# An antibody Fv against T cell receptor alpha variable 36/delta variable 7

Target sequence: MMKCPQALLAIFWLLLSWVSSEDKVVQSPLSLVVHEGDTVTLNCSYEVTNFRSLLWYKQEKKAPTFLFMLTSSGIEKKSGRLSSILDKKELFSILNITATQTGDSAIYLCAVE

Starting Fv: VH: QVQLKESGPGLVAPSQSLSITCTVSGFSHTVYRDNWVRQPPGKGLEWLGMIDYEGDTSYNSALKSRLSISKDNSKSQVFLKMNSLHTDDTARYYCARIRQGALDYWGQGTTLTVSS VL: DIQMTQSPASLSASVGETVTITCRASGNIYNRLAWYQQKQGKSPQLLVYYARNLADGVPSRFSGSGSGTQYSLKINSLQPEDFGSYYCQHNYSSPKTFGGGTKLEIK

Co-folded model of the target and the binder:
């Protein structure tokens, strides 16, 4: 019986920000390699004026696919193995991916309005 | 560059109140939030509370009834007040800026001794 | 409230050795974990934020790792200036509790 081989996932993303002279959006980590079954946590920190919403996208090829839009603190949004929270007091959002699979290899983008 | 400087009374009797001022300089066009941390002699760090730019506060649960954090943005000052002092409140008190989930700048600290 | 359990409380090591300090959170902190260094008589200084990002000016011999509830700070090839106290802190929620600290002493 063949055991599931170790799969190294390369999760790569670009910093994406809507820039006024004072706005900043920072994602962490910038890249990550994991094994199948791991849990992945992506941070998006922001320092923007007039915050309205924070959005997560997945980009496998050319066009990003929408994942979540968050506007309120303390509410966890879930979609399958993905979940996300926002904290407006601490100015961050988390994208969490449980039981990672090879199909999760992608660029994950955080955008703030 | 960011600088923080604490000033306070040094020596206070038990049951009285503490007031410490943190003066902040070197800020640019960023959101800033101020945290208070103390350290009793020979012991570890204890988080006391935080105030954000809008004046919203949060506090250490064990000390919440005795703590008050306020600020004056026009003077770039943040204030820590603590009531009903005990000798166990003897410590070095720091103000620090939080940014991106970490305390990236710390003041030099000011020592409070609570003794009769 | 999330509690941070830091170990060991003290550690003796020689210059050139590699040491590891650990922190366990009582709940998931989603990599919102910082490490600070404090030399005797000085203010704490930030070493690591977001569990693994080095602060500006921190030597590459320092590294942070971990996820979920388990985190570590590794110091490769200890230098004389590395001796002192180390603290972890979570920044996921209030209260933002510190670990109990680790005193790193020269052997």
């Amino acid at each position: 019986m063949m055991k599931c081989p170790q799969a190294l996932l390369a999760i790569f993303w670009l910093l994406l920000s809507w820039v006024s002279s004072e706005d900043k959006v920072v994602q962490s980590p910038l890249s990550l390699v994991v094994h199948e079954g791991d849990t992945v946590t992506l941070n998006c920190s922001y320092e923007v004026t007039n915050f309205r919403s924070l959005l997560w996208y997945k980009q496998e090829k050319k066009a990003p696919t929408f994942l979540f839009m968050l506007t309120s603190s303390g509410i966890e949004k879930k979609s399958g193995r993905l979940s996300s929270i926002l904290d407006k007091k601490e100015l961050f959002s988390i994208l969490n991916i449980t039981a990672t699979q090879t199909g999760d290899s992608a660029i994950y983008l955080c955008a703030v309005e | 560059q960011v600088q923080l400087k604490e000033s306070g009374p040094g020596l206070v009797a038990p049951s009285q109140s503490l007031s410490i001022t943190c003066t902040v300089s070197g800020f640019s066009h960023t959101v800033y939030r101020d945290n208070w941390v103390r350290q009793p002699p020979g012991k570890g760090l204890e988080w006391l509370g935080m105030i954000d730019y809008e004046g919203d506060t949060s506090y250490n649960s064990a000390l919440k009834s005795r703590l008050s954090i306020s600020k004056d943005n026009s003077k770039s000052q943040v204030f820590l007040k603590m009531n009903s002092l005990h000798t166990d409140d003897t410590a070095r008190y720091y103000c620090a800026r939080i940014r991106q989930g970490a305390l990236d700048y710390w003041g030099q600290g000011t020592t409070l001794t609570v003794s009769s | 409230d999330i509690q941070m359990t830091q170990s060991p409380a003290s550690l003796s090591a020689s210059v050139g050795e590699t040491v590891t300090i650990t922190c366990r959170a009582s709940g998931n902190i989603y990599n919102r974990l910082a490490w600070y260094q404090q030399k005797q008589g000085k203010s704490p200084q930030l070493l690591v934020y977001y569990a693994r990002n080095l602060a500006d000016g921190v030597p590459s011999r320092f590294s942070g790792s971990g996820s979920g509830t388990q985190y570590s700070l590794k110091i490769n090839s200890l230098q004389p200036e590395d001796f002192g106290s180390y603290y972890c802190q979570h920044n996921y929620s209030s209260p933002k509790t510190f670990g109990g600290g680790t005193k790193l002493e020269i052997k």

The target is T cell receptor alpha variable 36/delta variable 7. The site combines a strand surface, bearing polar S28, T41, N43 and S45 and hydrophobic V26, L91, F92 and I94, with charged loop residues including K24, E47, K89 and E90.

Binder residues are marked heavy or light, and all others belong to the target. Numbering is sequential along each chain and follows no antibody scheme. All structures, gains, losses and ties described here are computed estimates, not measurements.

## The light chain on the strands and the heavy chain at the loops

The first mutant replaces Y with F at light position 30, N with S at 31 and R with Y at 32. Light Y30 rests on T41 and I94, its backbone bonded to N43; light N31 grazes T41 and N43; and light R32 hydrogen-bonds to N43 and lies against F92. Compared with the start, the mutant is predicted to bind more weakly. Light F30 preserves its contacts, but light Y32 meets N43 without a hydrogen bond, a possible cost.

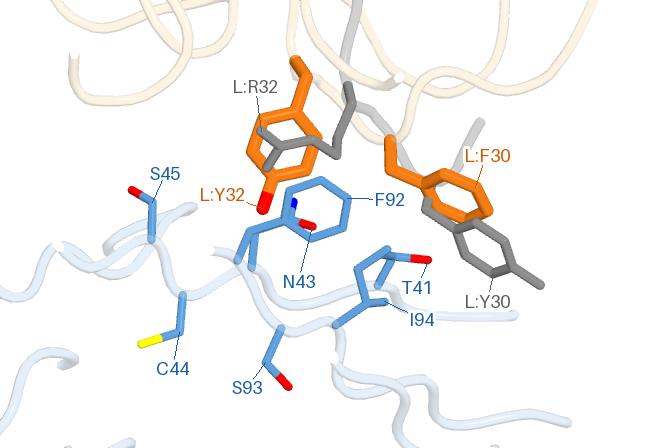
Light R to Y at 32 and Y to F at 30, old side chains gray and new orange, with target T41, N43, F92 and I94 in blue. Each close-up shows one of several predicted models, with close polar atoms joined by dashes; the text goes by what most predictions agree on, which may be fewer bonds.

The next replacements are H to Y at heavy position 29, R to A at 33 and Q to A at 100. Heavy H29 has no stable contact, and heavy Q100 only brushes the target. Heavy R33 pairs with E90, bonds to the K89 and E90 backbone and leans on L91. The computed call is far worse. No reliable complex emerges, although losing the well-connected arginine is a plausible cause.

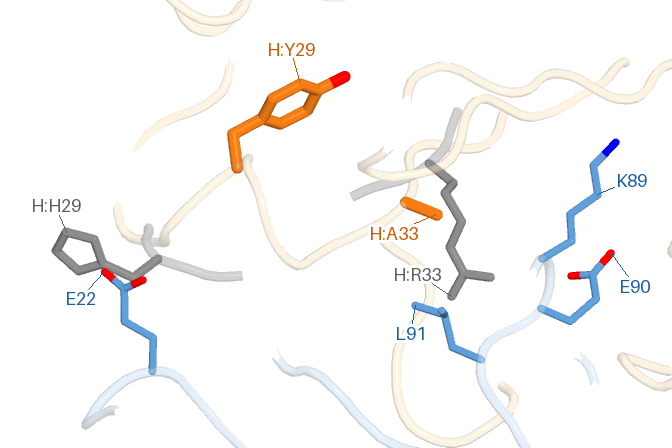
Heavy R to A at 33 and H to Y at 29, with target K89, E90 and L91.

Again from the start come T to L at heavy position 57, Q to F at heavy 100 and S to N at light 93. Heavy T57 grazes K89, heavy Q100 skims K24, V26, S45 and E47, and light S93 has no lasting partner. This is predicted to be a better binder and becomes the best design so far. Heavy F100 settles against K24, V26, S45, Y46 and E47, heavy L57 gains a backbone hydrogen bond with K89, and light N93 brushes E90. The ring may fill space that glutamine leaves loose, though its effect is not isolated.

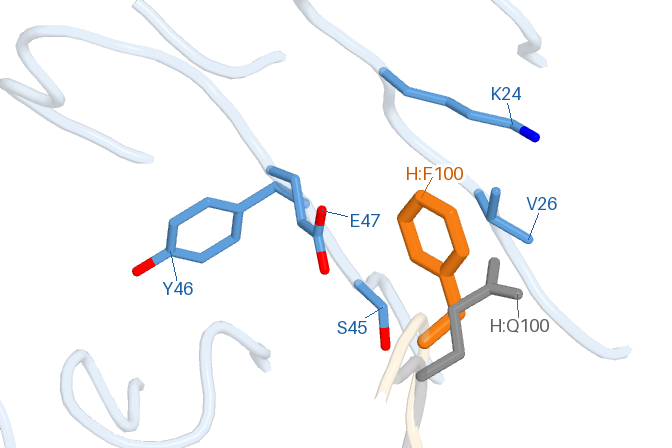
Heavy Q to F at 100, with target K24, V26, S45, Y46 and E47.

In this background, the heavy chain takes R to K at positions 33 and 99 and F to V at 100. Both arginines now form salt bridges with E47, on the patch the phenylalanine covers. The mutant is expected to associate less readily. Neither lysine keeps the bridge, heavy K33 turns to E90, and heavy V100 loses steady contact, suggesting that reach matters here.

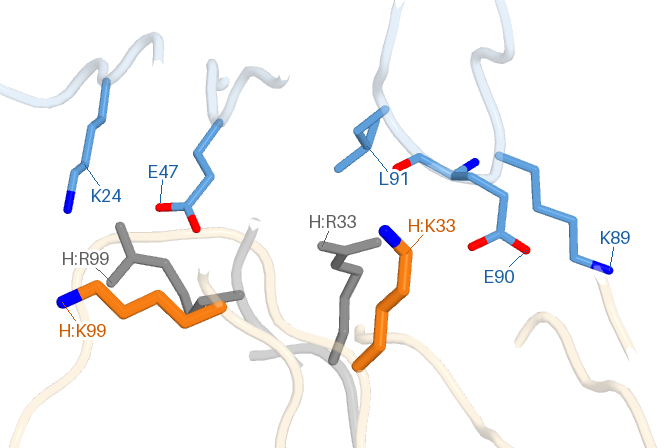
Heavy R to K at 33 and 99, with target K24, E47 and E90.

## Rings facing target F92 and V26

Another mutant carries Y to W at both heavy position 53, which has no stable partner, and light position 92, which lies against I85 and F92. With these installed, the model gives a roughly equivalent binder, and the tyrosines stay. Heavy W53 remains unengaged, while light W92 keeps F92 and trades I85 for I94, apparently an even exchange.

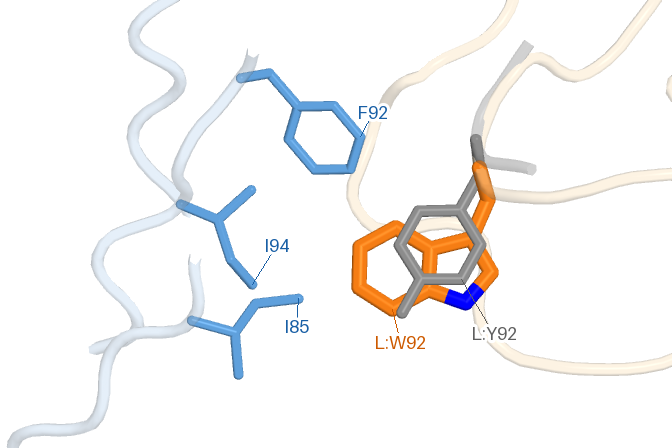
Light Y to W at 92, with target I85, F92 and I94.

Next are F to Y at heavy position 100, Y to H at light 30 and N to A at light 53. The old residues respectively cover the V26 patch, rest on T41 and I94, and hydrogen-bond to S28. The predicted verdict is a tie, and none is kept. Heavy Y100 loses S45 and Y46, light A53 loses the bond, and light H30 cedes T41 to light N31. These contacts seem dispensable or compensated in this combination.

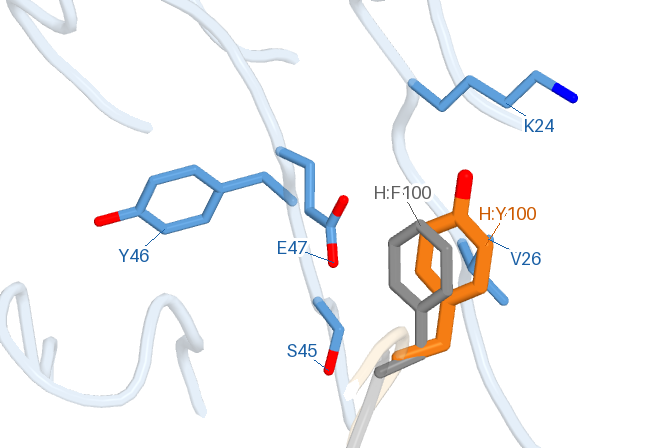
Heavy F to Y at 100, with target K24, V26 and E47.

The same residues, with the same partners, then change differently: F to H at heavy position 100, Y to W at light 30 and N to A at light 53. Against the best design so far, predicted binding is tighter, and all three are carried forward. Heavy H100 keeps most of the packing and adds hydrogen bonds to S45, to the D23 backbone and, through its own backbone, to E47. Light W30 covers T41 and I94 with a backbone bond to N43. Either ring may help offset the lost links of heavy R99 to E47 and light R32 to S45.

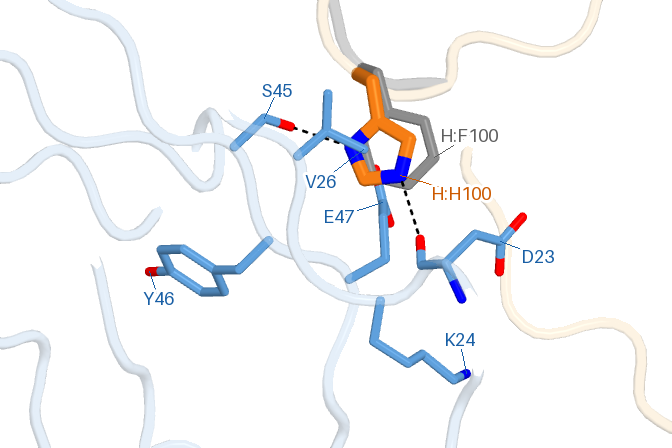
Heavy F to H at 100, with target D23, V26, S45 and E47.

H to Y at heavy position 100 alters that bonded histidine, while Y to W at light 92 changes a neighbor of target F92. The computed call is worse. Heavy Y100 retains only packing with V26 and E47, although light W92 adds I94 and heavy R99 regains its salt bridge. Since light W92 is tolerated in an earlier mutant, losing histidine is the likelier cause.

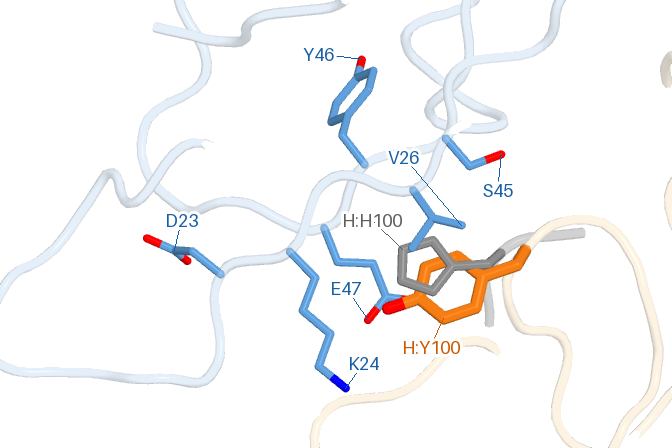
Heavy H to Y at 100, with target D23, V26, S45 and E47.

## Around target N43 and E47

The following mutant combines R to N at heavy position 33, R to Y at light 32 and Y to V at light 50. Heavy R33 engages E47 and L91, light R32 engages N43 and F92, and light Y50 covers S28 and N43 while bonding to S45. It is predicted to be on par with the best design so far and is not adopted. Light Y32 bonds to N43 this time, light V50 keeps the packing, and heavy N33 bonds to the K89 backbone. New links from heavy Y32 to E47 and heavy D52 to K89 may compensate for those lost.

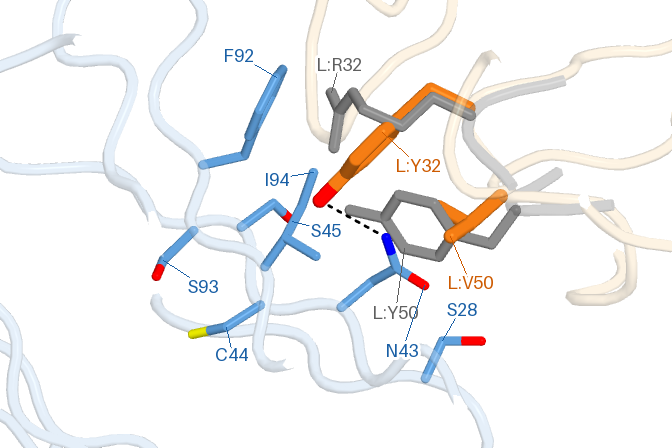
Light R to Y at 32 and Y to V at 50, with target S28, N43, S45 and F92.

N to G at light position 31 and R to D at 32 replace a residue grazing T41 and N43 and one bonded to N43 and resting on F92. The mutant is expected to associate far less readily. Light G31 has no stable contact, and light D32 only skims F92. Aspartate is probably too short and cannot donate a side-chain hydrogen bond, while glycine may loosen the loop.

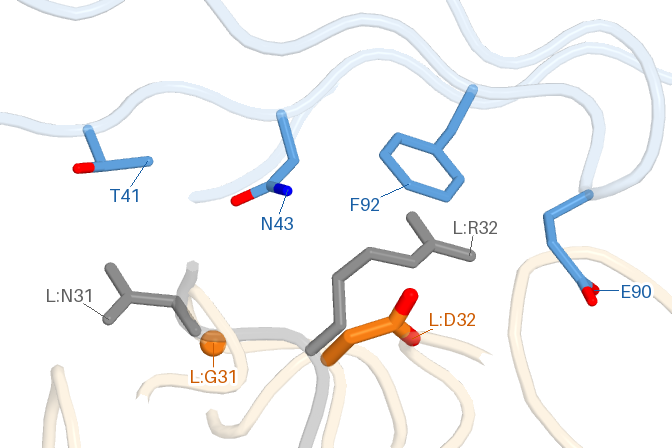
Light R to D at 32 and N to G at 31, with target T41, N43 and F92.

Next come R to L at heavy position 99, against E47; Y to N at light 92, against F92; and S to T at light 94, just touching E90. With these installed, the model gives an inferior binder. Heavy L99 still meets E47, but light N92 and light T94 make only glancing contacts. Lost aromatic packing may outweigh a new bond from heavy S58 to K89.

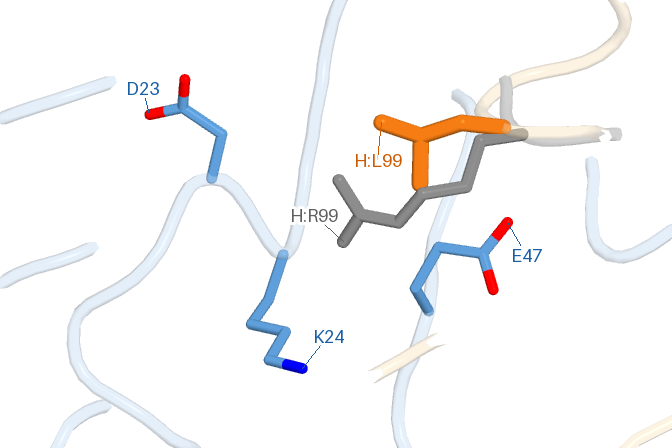
Heavy R to L at 99, with target D23, K24 and E47.

Three starting residues return through H to Q at heavy position 100, W to Y at light 30 and A to N at light 53. The outgoing residues respectively span the V26 patch, cover T41 and I94, and graze S28. The predicted verdict is impaired binding. Heavy Q100 holds only V26, light Y30 lacks the backbone bond to N43, and heavy R33 loses its E47 salt bridge. Recovered contacts, including the bond from light N53 to S28, appear insufficient.

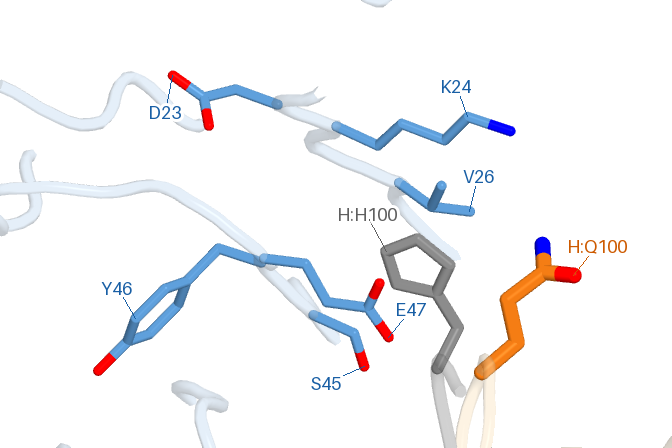
Heavy H to Q at 100, with target D23, V26, S45 and E47.

## The surface at target S28 and S45

Y to N at heavy position 53 is paired with Y to S at light 50. The former tyrosine brushes V48; the latter covers S28 and N43 and bonds to S45. Against the best design so far, the mutant is predicted to bind more tightly, and both replacements are kept. Yet heavy N53 has no steady partner and light S50 scarcely reaches S28, so the contacts do not explain the gain.

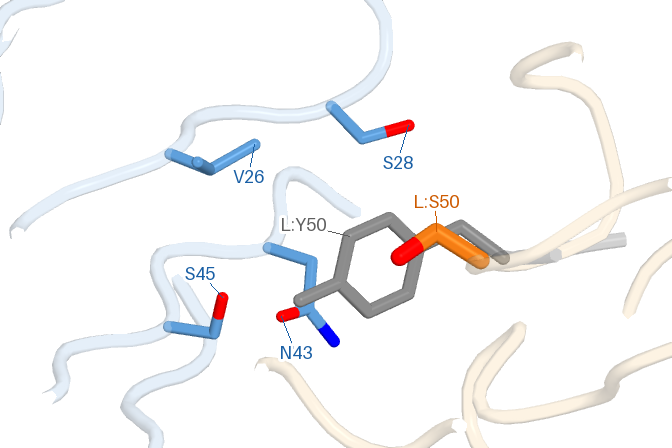
Light Y to S at 50, with target S28, N43 and S45.

The reverse replacement, S to Y at light position 50, comes with E to K at heavy 54 and I to V at light 29. The serine grazes S28, and the other two lack stable contacts. The computed call is worse. Light Y50 regains its packing and S45 bond while the others remain unengaged, suggesting a cost that the contacts do not reveal.

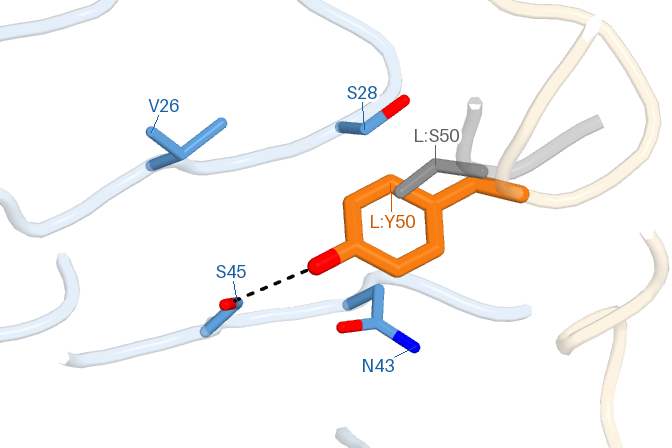
Light S to Y at 50, with target S28, N43 and S45.

H to P at heavy position 29, which has no steady partner, accompanies H to F at heavy 100, which bonds to D23, S45 and E47. The mutant is predicted to be about level with the best design so far, which stands. Heavy P29 stays unengaged, heavy F100 covers the patch without hydrogen bonds, and light R32 gains a bond to S45. The histidine's bonds therefore seem replaceable when broad packing survives.

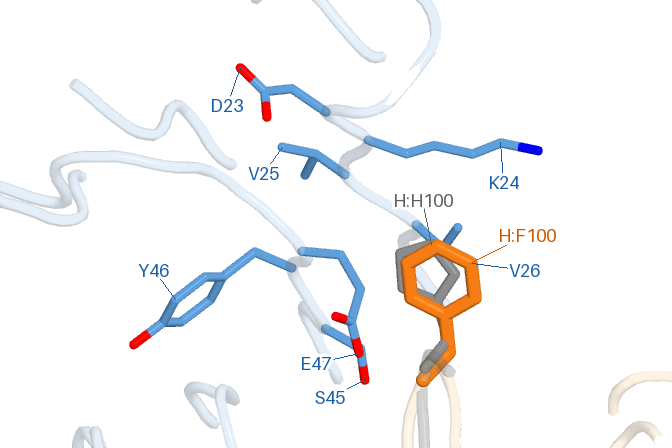
Heavy H to F at 100, with target D23, K24, V26, S45 and E47.

H to F at heavy position 100 is then joined by I to V at light 29 and S to Y at light 50, replacing the bonded histidine, an unengaged isoleucine and the serine near S28. The mutant is expected to associate less readily. Both new rings lie against the target, and heavy R99 bridges to E47, so contacts again give little explanation. The light-chain pair has now appeared in two weaker mutants, which implicates it without separating its members.

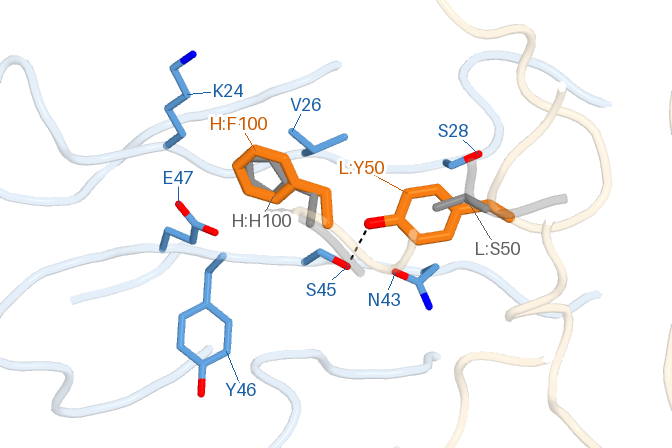
Heavy H to F at 100 and light S to Y at 50, with target V26, S28, N43, S45 and E47.

## The acidic loops at target E47 and E90

The heavy chain next takes V to R at position 31, R to Y at 99 and H to W at 100. The valine grazes E47, the arginine rests on E47 and bonds to the D23 backbone, and the histidine spans its usual patch. With these installed, the model gives a far inferior binder. Heavy R31 and heavy Y99 meet E47, the latter also bonding to K24, but heavy W100 covers only K24 and V26. Heavy R33 loses its salt bridge and light W30 leaves T41, so the added bulk may displace the Fv.

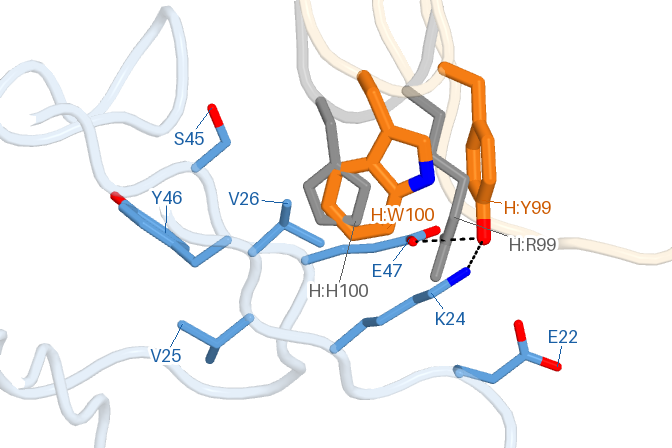
Heavy H to W at 100 and R to Y at 99, with target K24, V26 and E47.

Another mutant combines V to I at heavy position 31, N to W at light 31 and K to R at light 96. The valine and asparagine skim E47 and T41 respectively, and the lysine forms a salt bridge with E90. The predicted verdict is severely impaired binding. All three side chains grow, so crowding is possible, but no dependable placement is available to show it.

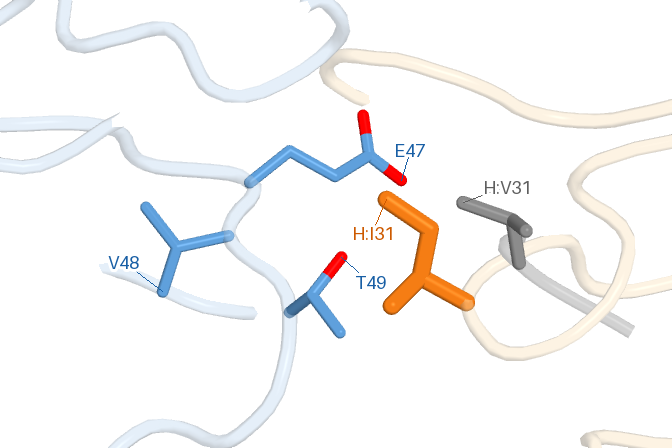
Heavy V to I at 31, with target E47, V48 and T49.

## The whole interface

The best design overall is: VH: QVQLKESGPGLVAPSQSLSITCTVSGFSHTVYRDNWVRQPPGKGLEWLGMIDNEGDLSYNSALKSRLSISKDNSKSQVFLKMNSLHTDDTARYYCARIRHGALDYWGQGTTLTVSS VL: DIQMTQSPASLSASVGETVTITCRASGNIWNRLAWYQQKQGKSPQLLVYSARALADGVPSRFSGSGSGTQYSLKINSLQPEDFGSYYCQHNYNSPKTFGGGTKLEIK

It carries heavy N53, L57 and H100 and light W30, S50, A53 and N93. It is predicted to bind far better than the start, with moderate confidence in the modelled interface.

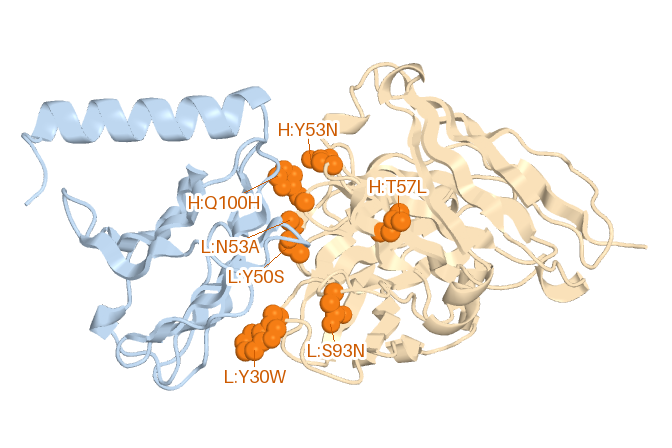
The final complex, with the target pale blue, the binder pale orange and side chains that differ from the start as orange spheres.

The predictions favor a compact ring, histidine or phenylalanine, at heavy position 100, lying across target V26, S45, Y46 and E47. They also favor long basic side chains facing the acidic loops: heavy R33 at E47, heavy R99 at E47 and the D23 backbone, and light K96 at E90. On the strands, they favor a broad aromatic at light 30 over T41, I94 and N96, an aromatic at light 92 against F92, and a residue at light 32 long enough to bond to N43 while resting on F92. Small residues suffice at light 50 and 53, where extra contacts need not improve predicted binding.

Because the replacements come in groups, the cautions are inferences. The predictions disfavor valine, glutamine, alanine or tryptophan at heavy 100, glycine and aspartate at light 31 and 32, valine at light 29 together with tyrosine at light 50, removal of heavy R33 without compensating polar contacts, and enlargement of several interface side chains at once.